# Side-chain swaps in a nanobody against a bacterial iron chaperone

The target, a bacterial iron chaperone: MAAAPEPLRALLTRLRVQLSQALPDAEEVMMYGMPGFRIDGALVAGYAAFSKQCGLYIDPGAIADNAEAISALNLKATKTGVTFSAARPITDALVKTLAVASRHKKGVQGLD

The starting nanobody, numbered sequentially along its chain: QVQLVESGGGLVQPGRSLRLSCAASGYTLSDAIIAWYRQAPGKQRELVASIMPDDRADYADSVKGRFTISRDNGKNTVYLQMNSLKPEDTAVYYCNVVFPGYWGQGTQVTVSS

Co-folded model of the target and the binder:
Amino acid sequence: MAAAPEPLRALLTRLRVQLSQALPDAEEVMMYGMPGFRIDGALVAGYAAFSKQCGLYIDPGAIADNAEAISALNLKATKTGVTFSAARPITDALVKTLAVASRHKKGVQGLD
Amino acid sequence: QVQLVESGGGLVQPGRSLRLSCAASGYTLSDAIIAWYRQAPGKQRELVASIMPDDRADYADSVKGRFTISRDNGKNTVYLQMNSLKPEDTAVYYCNVVFPGYWGQGTQVTVSS
């Protein structure tokens, strides 16, 4: 994250804040070469910068259940990730929704 | 139906090399974060190596410099090249799709004189 170029670094910094708020009981970790949020040994969300965009990685069930919201923001998704950029930003609300959904799909226990 | 099949394990002498393969069916690996884990008898499963969709790799300190993870998207397969093998590398090696958590059945690697 610290090595990410602007504007990507700013986007990831904001994403991290939203993930932390949505997953208050999670441990912030570096895993698989990326920062992420872990609950009970399971990585619930991870994020990374690429050359021109950022990625948010979560449970594929969370992506599937929220496909309409993702599409409404003109974001690209794979089975396990959503990409975003300054030109195609992800909203704080959607980040929080996806994080909570990912936690539920992984079956982990925790705080609201 | 998703299947991950590991292969390439075996019995080798210390200092030798093995190449493990993880072939996927029912799932396309090119967009996935793929990891290799290992589990020795009586120990917890540990992360060995991982590869991101852009081919960025990460390694456990115990294998860095000796093991190399790679991907062949045309064959839908991930590899683990294991050089300079040591007895402490003896374990069952598992391929893992990190999200949502698909696992293979494992391949045994035994490093012994």
């Amino acid at each position: 994250m610290a090595a990410a170029p602007e504007p990507l670094r700013a986007l990831l910094t904001r994403l991290r804040v939203q993930l932390s708020q949505a997953l208050p009981d999670a441990e912030e970790v570096m895993m698989y070469g990326m920062p992420g949020f872990r609950i009970d040994g399971a990585l619930v969300a991870g994020y990374a910068a690429f050359s021109k965009q950022c990625g948010l990685y979560i449970d594929p069930g969370a992506i599937a259940d929220n496909a309409e919201a993702i599409s409404a923001l003109n974001l690209k998704a794979t089975k396990t990730g959503v990409t975003f950029s300054a030109a195609r930003p992800i909203t704080d609300a959607l980040v929080k929704t996806l994080a909570v959904a990912s936690r539920h799909k992984k079956g982990v226990q925790g705080l609201d | 139906q998703v299947q991950l099949v590991e292969s390439g394990g075996g019995l080798v002498q210390p200092g030798r090399s093995l190449r493990l393969s993880c072939a996927a069916s029912g799932y396309t690996l090119s967009d996935a974060i793929i990891a290799w884990y290992r589990q020795a008898p009586g120990k917890q499963r540990e992360l060995v190596a991982s590869i991101m969709p852009d081919d960025r790799a990460d390694y456990a300190d115990s294998v860095k410099g000796r093991f190399t993870i790679s991907r062949d998207n045309g064959k839908n397969t991930v590899y683990l090249q294991m050089n300079s093998l040591k007895p402490e590398d003896t374990a069952v090696y598992y391929c893992n799709v990190v999200f949502p958590g698909y696992w293979g059945q494992g391949t045994q690697v035994t490093v012994s004189s």

All structures and outcomes here are computed predictions, not measurements.

1. The N96D + V98L variant's predicted affinity falls far below that of the starting design, our first template. In the template's CDR3, Val98 rests against target Tyr32 and Asn96 just grazes it. The variant finds no reliable binding mode. Extra bulk or a new charge beside that ring could be responsible, but the two cannot be separated here.

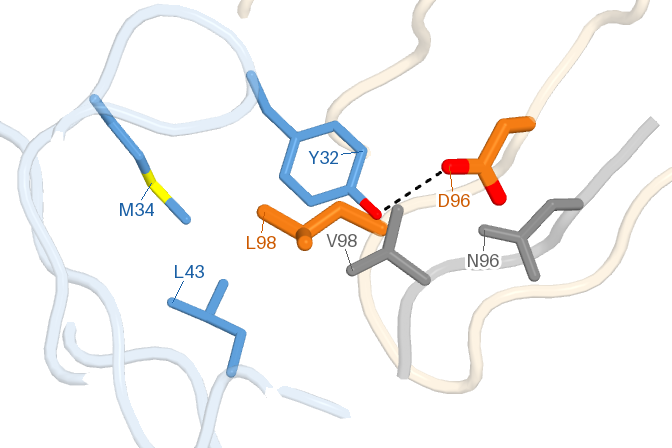
N96D + V98L near target Tyr32, Met34 and Leu43, with old side chains gray, new ones orange and target residues blue. These views use one predicted model apiece and draw its polar contacts as dashes; the description keeps to bonds found in a majority of the models.

2. With I34V + A57G, predicted binding improves, and this becomes the template. Both swaps trim a binder side chain, one in CDR1 and one in CDR2. Neither position touches the target consistently before or after, so the contacts do not explain the gain.

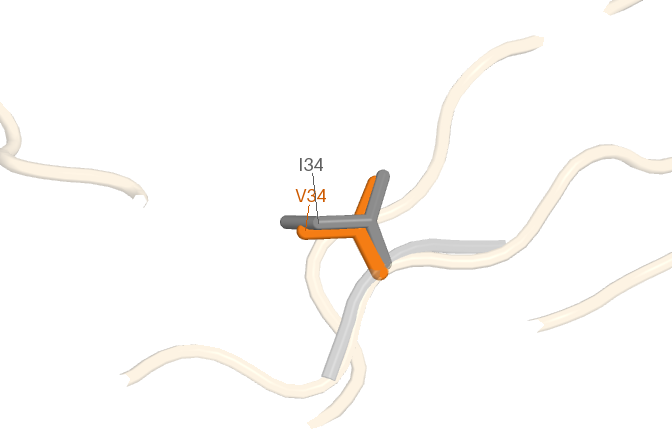
I34V, with no target residue near enough to draw.

3. When M52L + F99L is introduced, modelled binding improves, and both swaps are carried forward. In CDR2, binder Met52 reaches target Met34, Phe50 and Tyr57, while Leu52 keeps only Met34. In CDR3, Leu99 retains the phenylalanine's contacts with target Leu43, Tyr57 and Ile58 but gives up Val44, Ala45 and Thr80. Binder Val98 now also meets target Leu43. The leucines may fit this largely hydrophobic surface more comfortably, though neither can be credited alone.

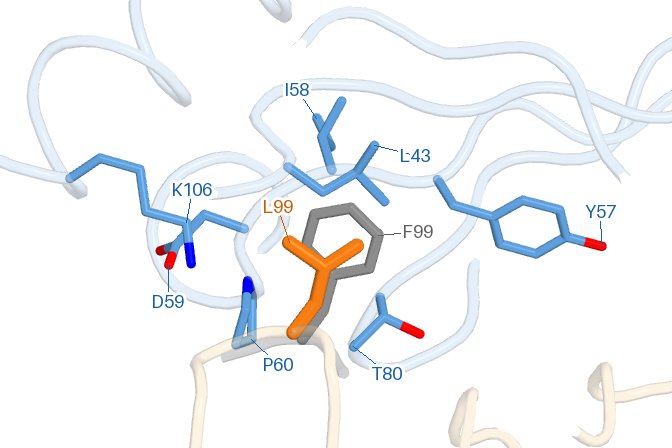
F99L among target Leu43, Tyr57, Ile58 and Thr80.

4. Against the template, A35I is predicted to bind far more weakly. Binder Ala35 sits directly against target Tyr32, and with isoleucine there the nanobody cannot be placed with confidence. The likely reading is that this spot has room for a methyl group but not a branched chain.

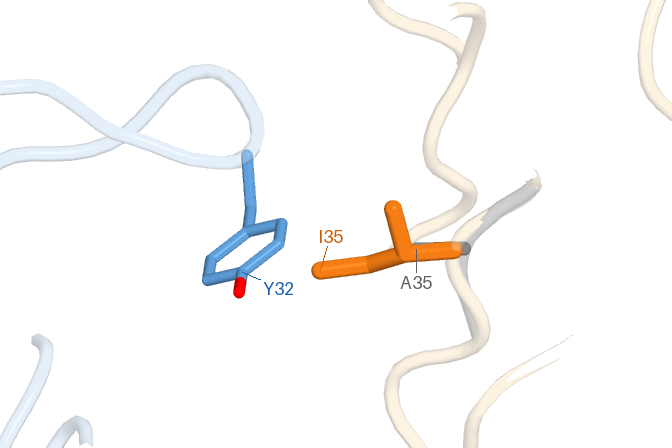
A35I beside target Tyr32, with the variant laid onto the template's pose.

5. Under D31F + R56W, computed affinity goes down sharply. In CDR1, Phe31 keeps the aspartate's contact with target Thr78 and adds a backbone hydrogen bond to target Thr80. In CDR2, Arg56 donates a hydrogen bond to the backbone of target Ala49, whereas Trp56 only brushes target Gly33. Losing that long polar reach may outweigh anything gained in CDR1.

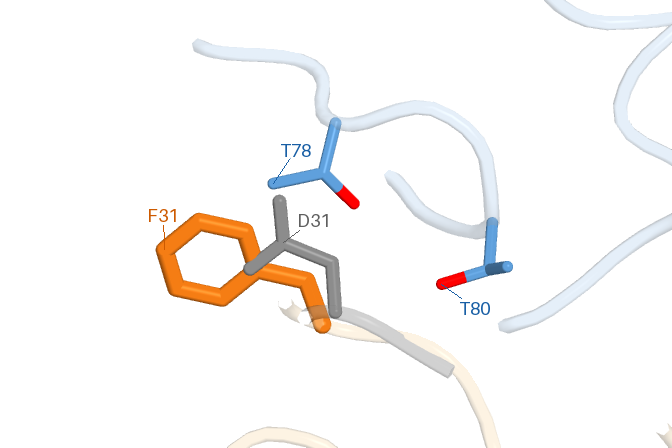
D31F beside target Thr78 and Thr80.

6. The D31L + S50T variant's predicted affinity decreases greatly. Binder residue 31 still lies against target Thr78, and binder residue 50 against target Tyr32. The changes are around them: binder Ile33 loses target Tyr32, binder Leu52 loses target Met34, and binder Arg56 loses its bond to target Ala49, although binder Pro53 picks up target Phe50. Threonine's extra methyl may nudge the interface out of register, but the leucine could contribute too.

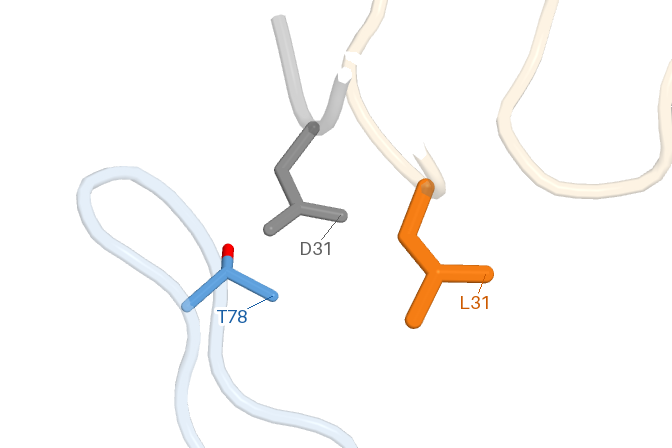
D31L next to target Thr78.

7. With S50Y, modelled binding weakens severely. The binder's small Ser50 fits against target Tyr32, and a tyrosine in its place leaves no convincing complex. As at binder position 35, a single enlargement beside this target ring appears to crowd it.

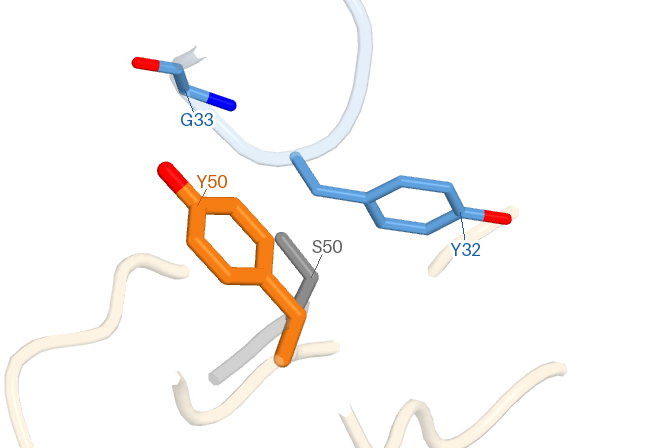
S50Y near target Tyr32 and Gly33.

8. When D58M + V98L goes into the template, predicted binding declines steeply. Binder Asp58 lies against target Tyr32 and Gly33 and hydrogen-bonds to the glycine's backbone, while binder Val98 touches target Tyr32 and Leu43. The variant has no dependable docked position. Methionine is a poor substitute for a carboxylate as a hydrogen-bond acceptor, and V98L also features in variant 1, so either swap could be at fault.

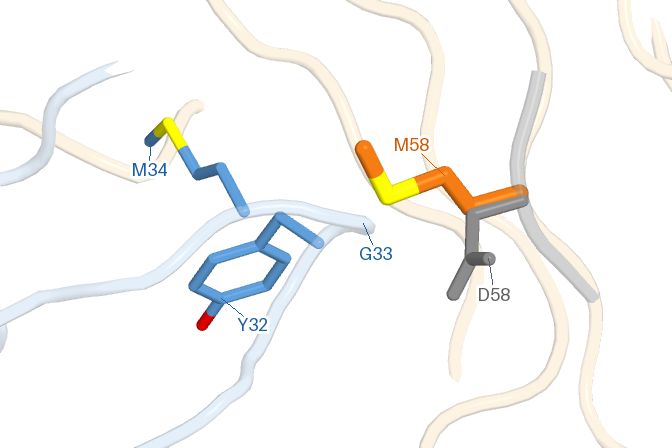
D58M near target Tyr32, Gly33 and Met34, with the variant superposed on the template's pose.

9. Compared with the template, A32E is predicted to bind more strongly, and it becomes the new template. Binder Ala32 in CDR1 makes no lasting contact, but Glu32 reaches target Thr80, packing against it and forming a hydrogen bond. Elsewhere, a backbone hydrogen bond to target Lys106 passes from binder Pro100 to Leu99, and binder Leu52 and Leu99 let go of target Met34 and Leu43, respectively. The gain probably comes from giving an idle position enough length to find a polar partner.

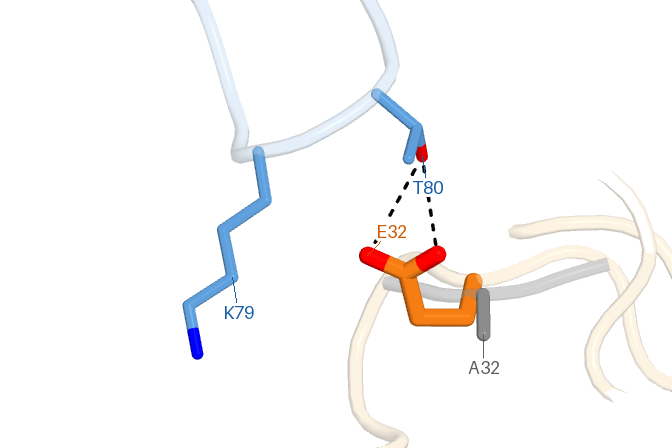
A32E beside target Lys79 and Thr80.

10. Under R56F + D58G, expected affinity goes down a long way. Binder Phe56 cannot make the arginine's bond to the target Ala49 backbone and merely skims target Gly33. Binder Gly58 loses the aspartate's packing against target Tyr32 and Gly33, along with its hydrogen bond. Removing two polar anchors from CDR2 at once is a plausible cause.

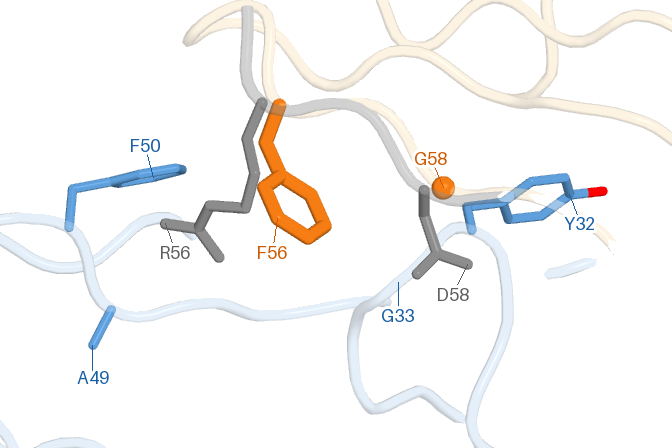
R56F + D58G with target Tyr32, Gly33, Ala49 and Phe50.

11. The T28S + S50W variant's computed affinity is much reduced. Binder Ser28 makes a backbone hydrogen bond to target Lys79, which the threonine hardly reaches, and binder Trp50 stays against target Tyr32 while bonding to its backbone. However, binder Arg56 and Asp58 both lose their bonds to the target backbone, and Asp58 comes away from target Tyr32. The bulky indole seems to make its contacts at its neighbours' expense.

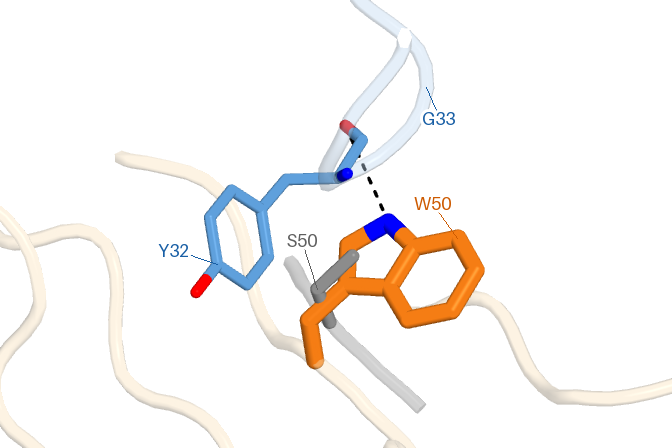
S50W next to target Tyr32 and Gly33.

12. With S30K + L99F, predicted binding holds about steady, and the template is unchanged. Binder position 30 has no stable target contact with either side chain. Binder Phe99 keeps the leucine's contacts with target Tyr57, Ile58, Thr80 and Lys106 and adds Met34, Leu43 and Ala45, while binder Pro53 gains target Phe50. The ring is apparently tolerated, but in this pairing the wider footprint brings no clear benefit.

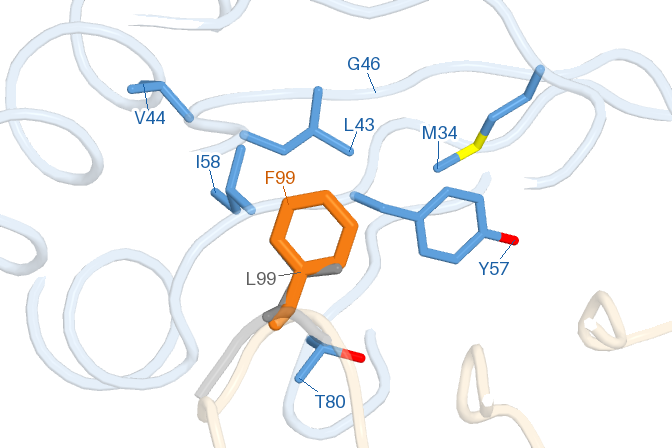
L99F among target Met34, Leu43, Tyr57, Ile58 and Thr80.

13. When L99I is introduced, modelled binding declines sharply. Like the leucine, binder Ile99 touches target Tyr57, Ile58 and Thr80 and makes the backbone bond to target Lys106, so the contacts do not account for the loss. Branching closer to the main chain may strain CDR3 or spoil the fine fit.

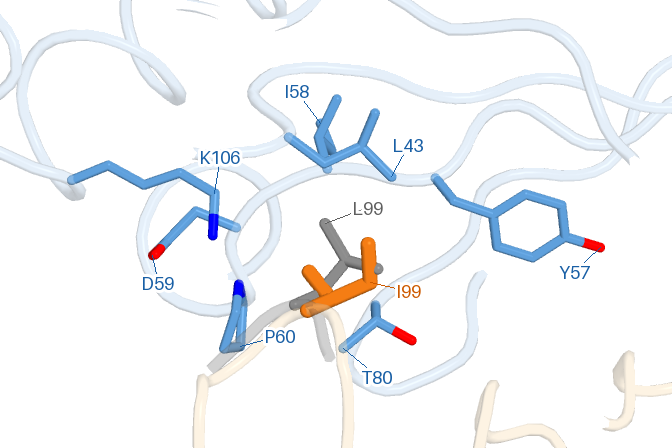
L99I with target Tyr57, Ile58, Thr80 and Lys106.

14. Relative to the template, S50N + P53I comes out far weaker in the prediction. Binder Asn50 keeps the serine's contact with target Tyr32 and bonds to its backbone, and binder Ile53 adds target Phe50 to the proline's contact with target Tyr57. Meanwhile, binder Glu32 loses target Thr80 entirely, and binder Ile33 leaves target Tyr57. The local gains in CDR2 appear to unseat CDR1.

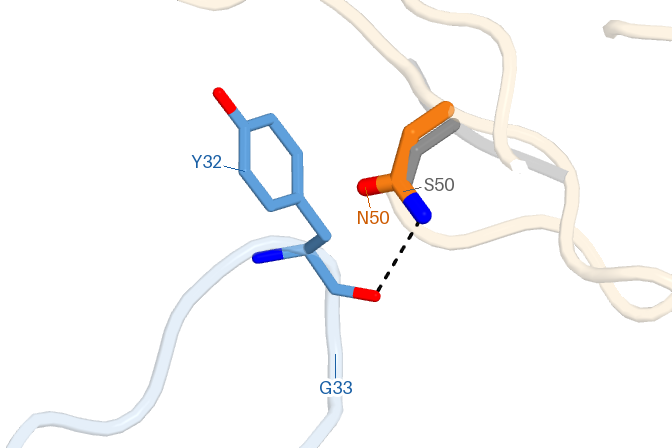
S50N beside target Tyr32 and Gly33.

15. Under T28V + P53L, predicted affinity goes down. Binder Val28 loses the threonine's faint touch on target Lys79, and binder Leu53 lies against target Tyr57 just as the proline does. Such small contact changes explain little, though proline's rigidity may help hold CDR2 in shape.

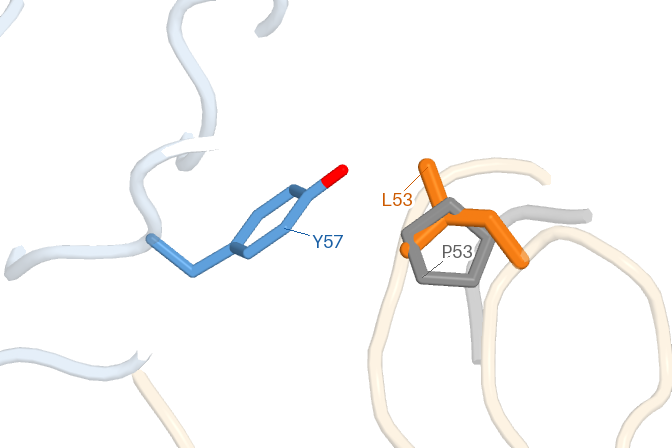
P53L next to target Tyr57.

16. The V98M + L99Y variant's modelled affinity drops heavily. Binder Met98 extends beyond target Tyr32 to Leu43 and Tyr57. Binder Tyr99 keeps target Thr80 but trades Tyr57, Ile58 and the Lys106 bond for Pro60 and Lys79. Binder Pro53 gains target Phe50, yet binder Glu32 no longer packs against target Thr80, and binder Asp58 loses target Tyr32 and its bond to Gly33. The bulkier CDR3 probably shifts the whole nanobody.

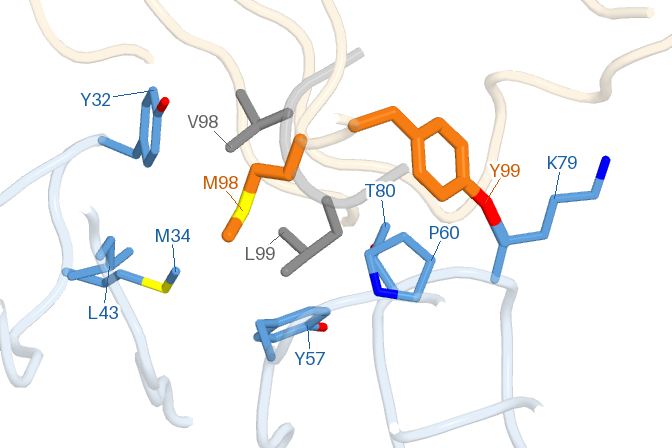
V98M + L99Y near target Tyr32, Leu43, Tyr57, Pro60 and Lys79, with the old binder laid onto the new pose.

17. With V98W + L99F, predicted binding weakens drastically. In the template, Val98 meets target Tyr32 and Leu99 meets target Tyr57, Ile58 and Thr80, but the variant settles into no trustworthy arrangement. Since L99F is tolerated in variant 12, the tryptophan crowding target Tyr32 is the likelier cause.

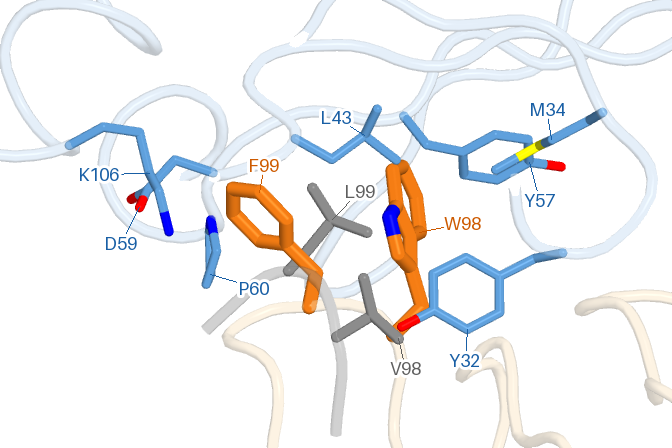
V98W + L99F among target Tyr32, Met34, Leu43 and Tyr57.

The best design overall is variant 9, which carries A32E + I34V + M52L + A57G + F99L. It is predicted to bind far better than the start, with a confidently modelled interface.

Its sequence: QVQLVESGGGLVQPGRSLRLSCAASGYTLSDEIVAWYRQAPGKQRELVASILPDDRGDYADSVKGRFTISRDNGKNTVYLQMNSLKPEDTAVYYCNVVLPGYWGQGTQVTVSS

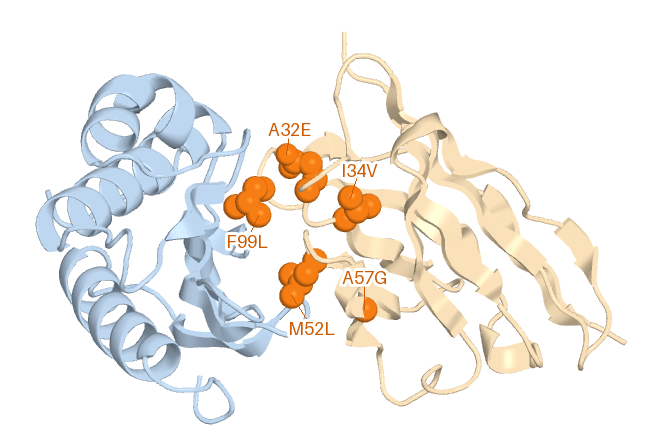
The final complex, with the target pale blue, the binder pale orange and side chains that differ from the start as orange spheres.

The predictions favor a close-fitting pocket for target Tyr32, lined by binder Ile33, Ala35, Leu47, Ser50, Asp58 and Val98, with a hydrogen bond from binder Tyr37. Binder positions 35, 50 and 98 do best small. Every variant enlarging one fares far worse, although only A35I and S50Y are tested alone.

Around that pocket, they favor polar side chains that reach a partner: binder Glu32 to target Thr80, and binder Arg56 and Asp58 to the backbones of target Ala49 and Gly33. Over target Tyr57 and Ile58, binder position 99 suits leucine and apparently phenylalanine, but not isoleucine, and binder Pro53 is best kept. The swaps to avoid are those that crowd target Tyr32 or give up these hydrogen bonds, even when they add contacts elsewhere.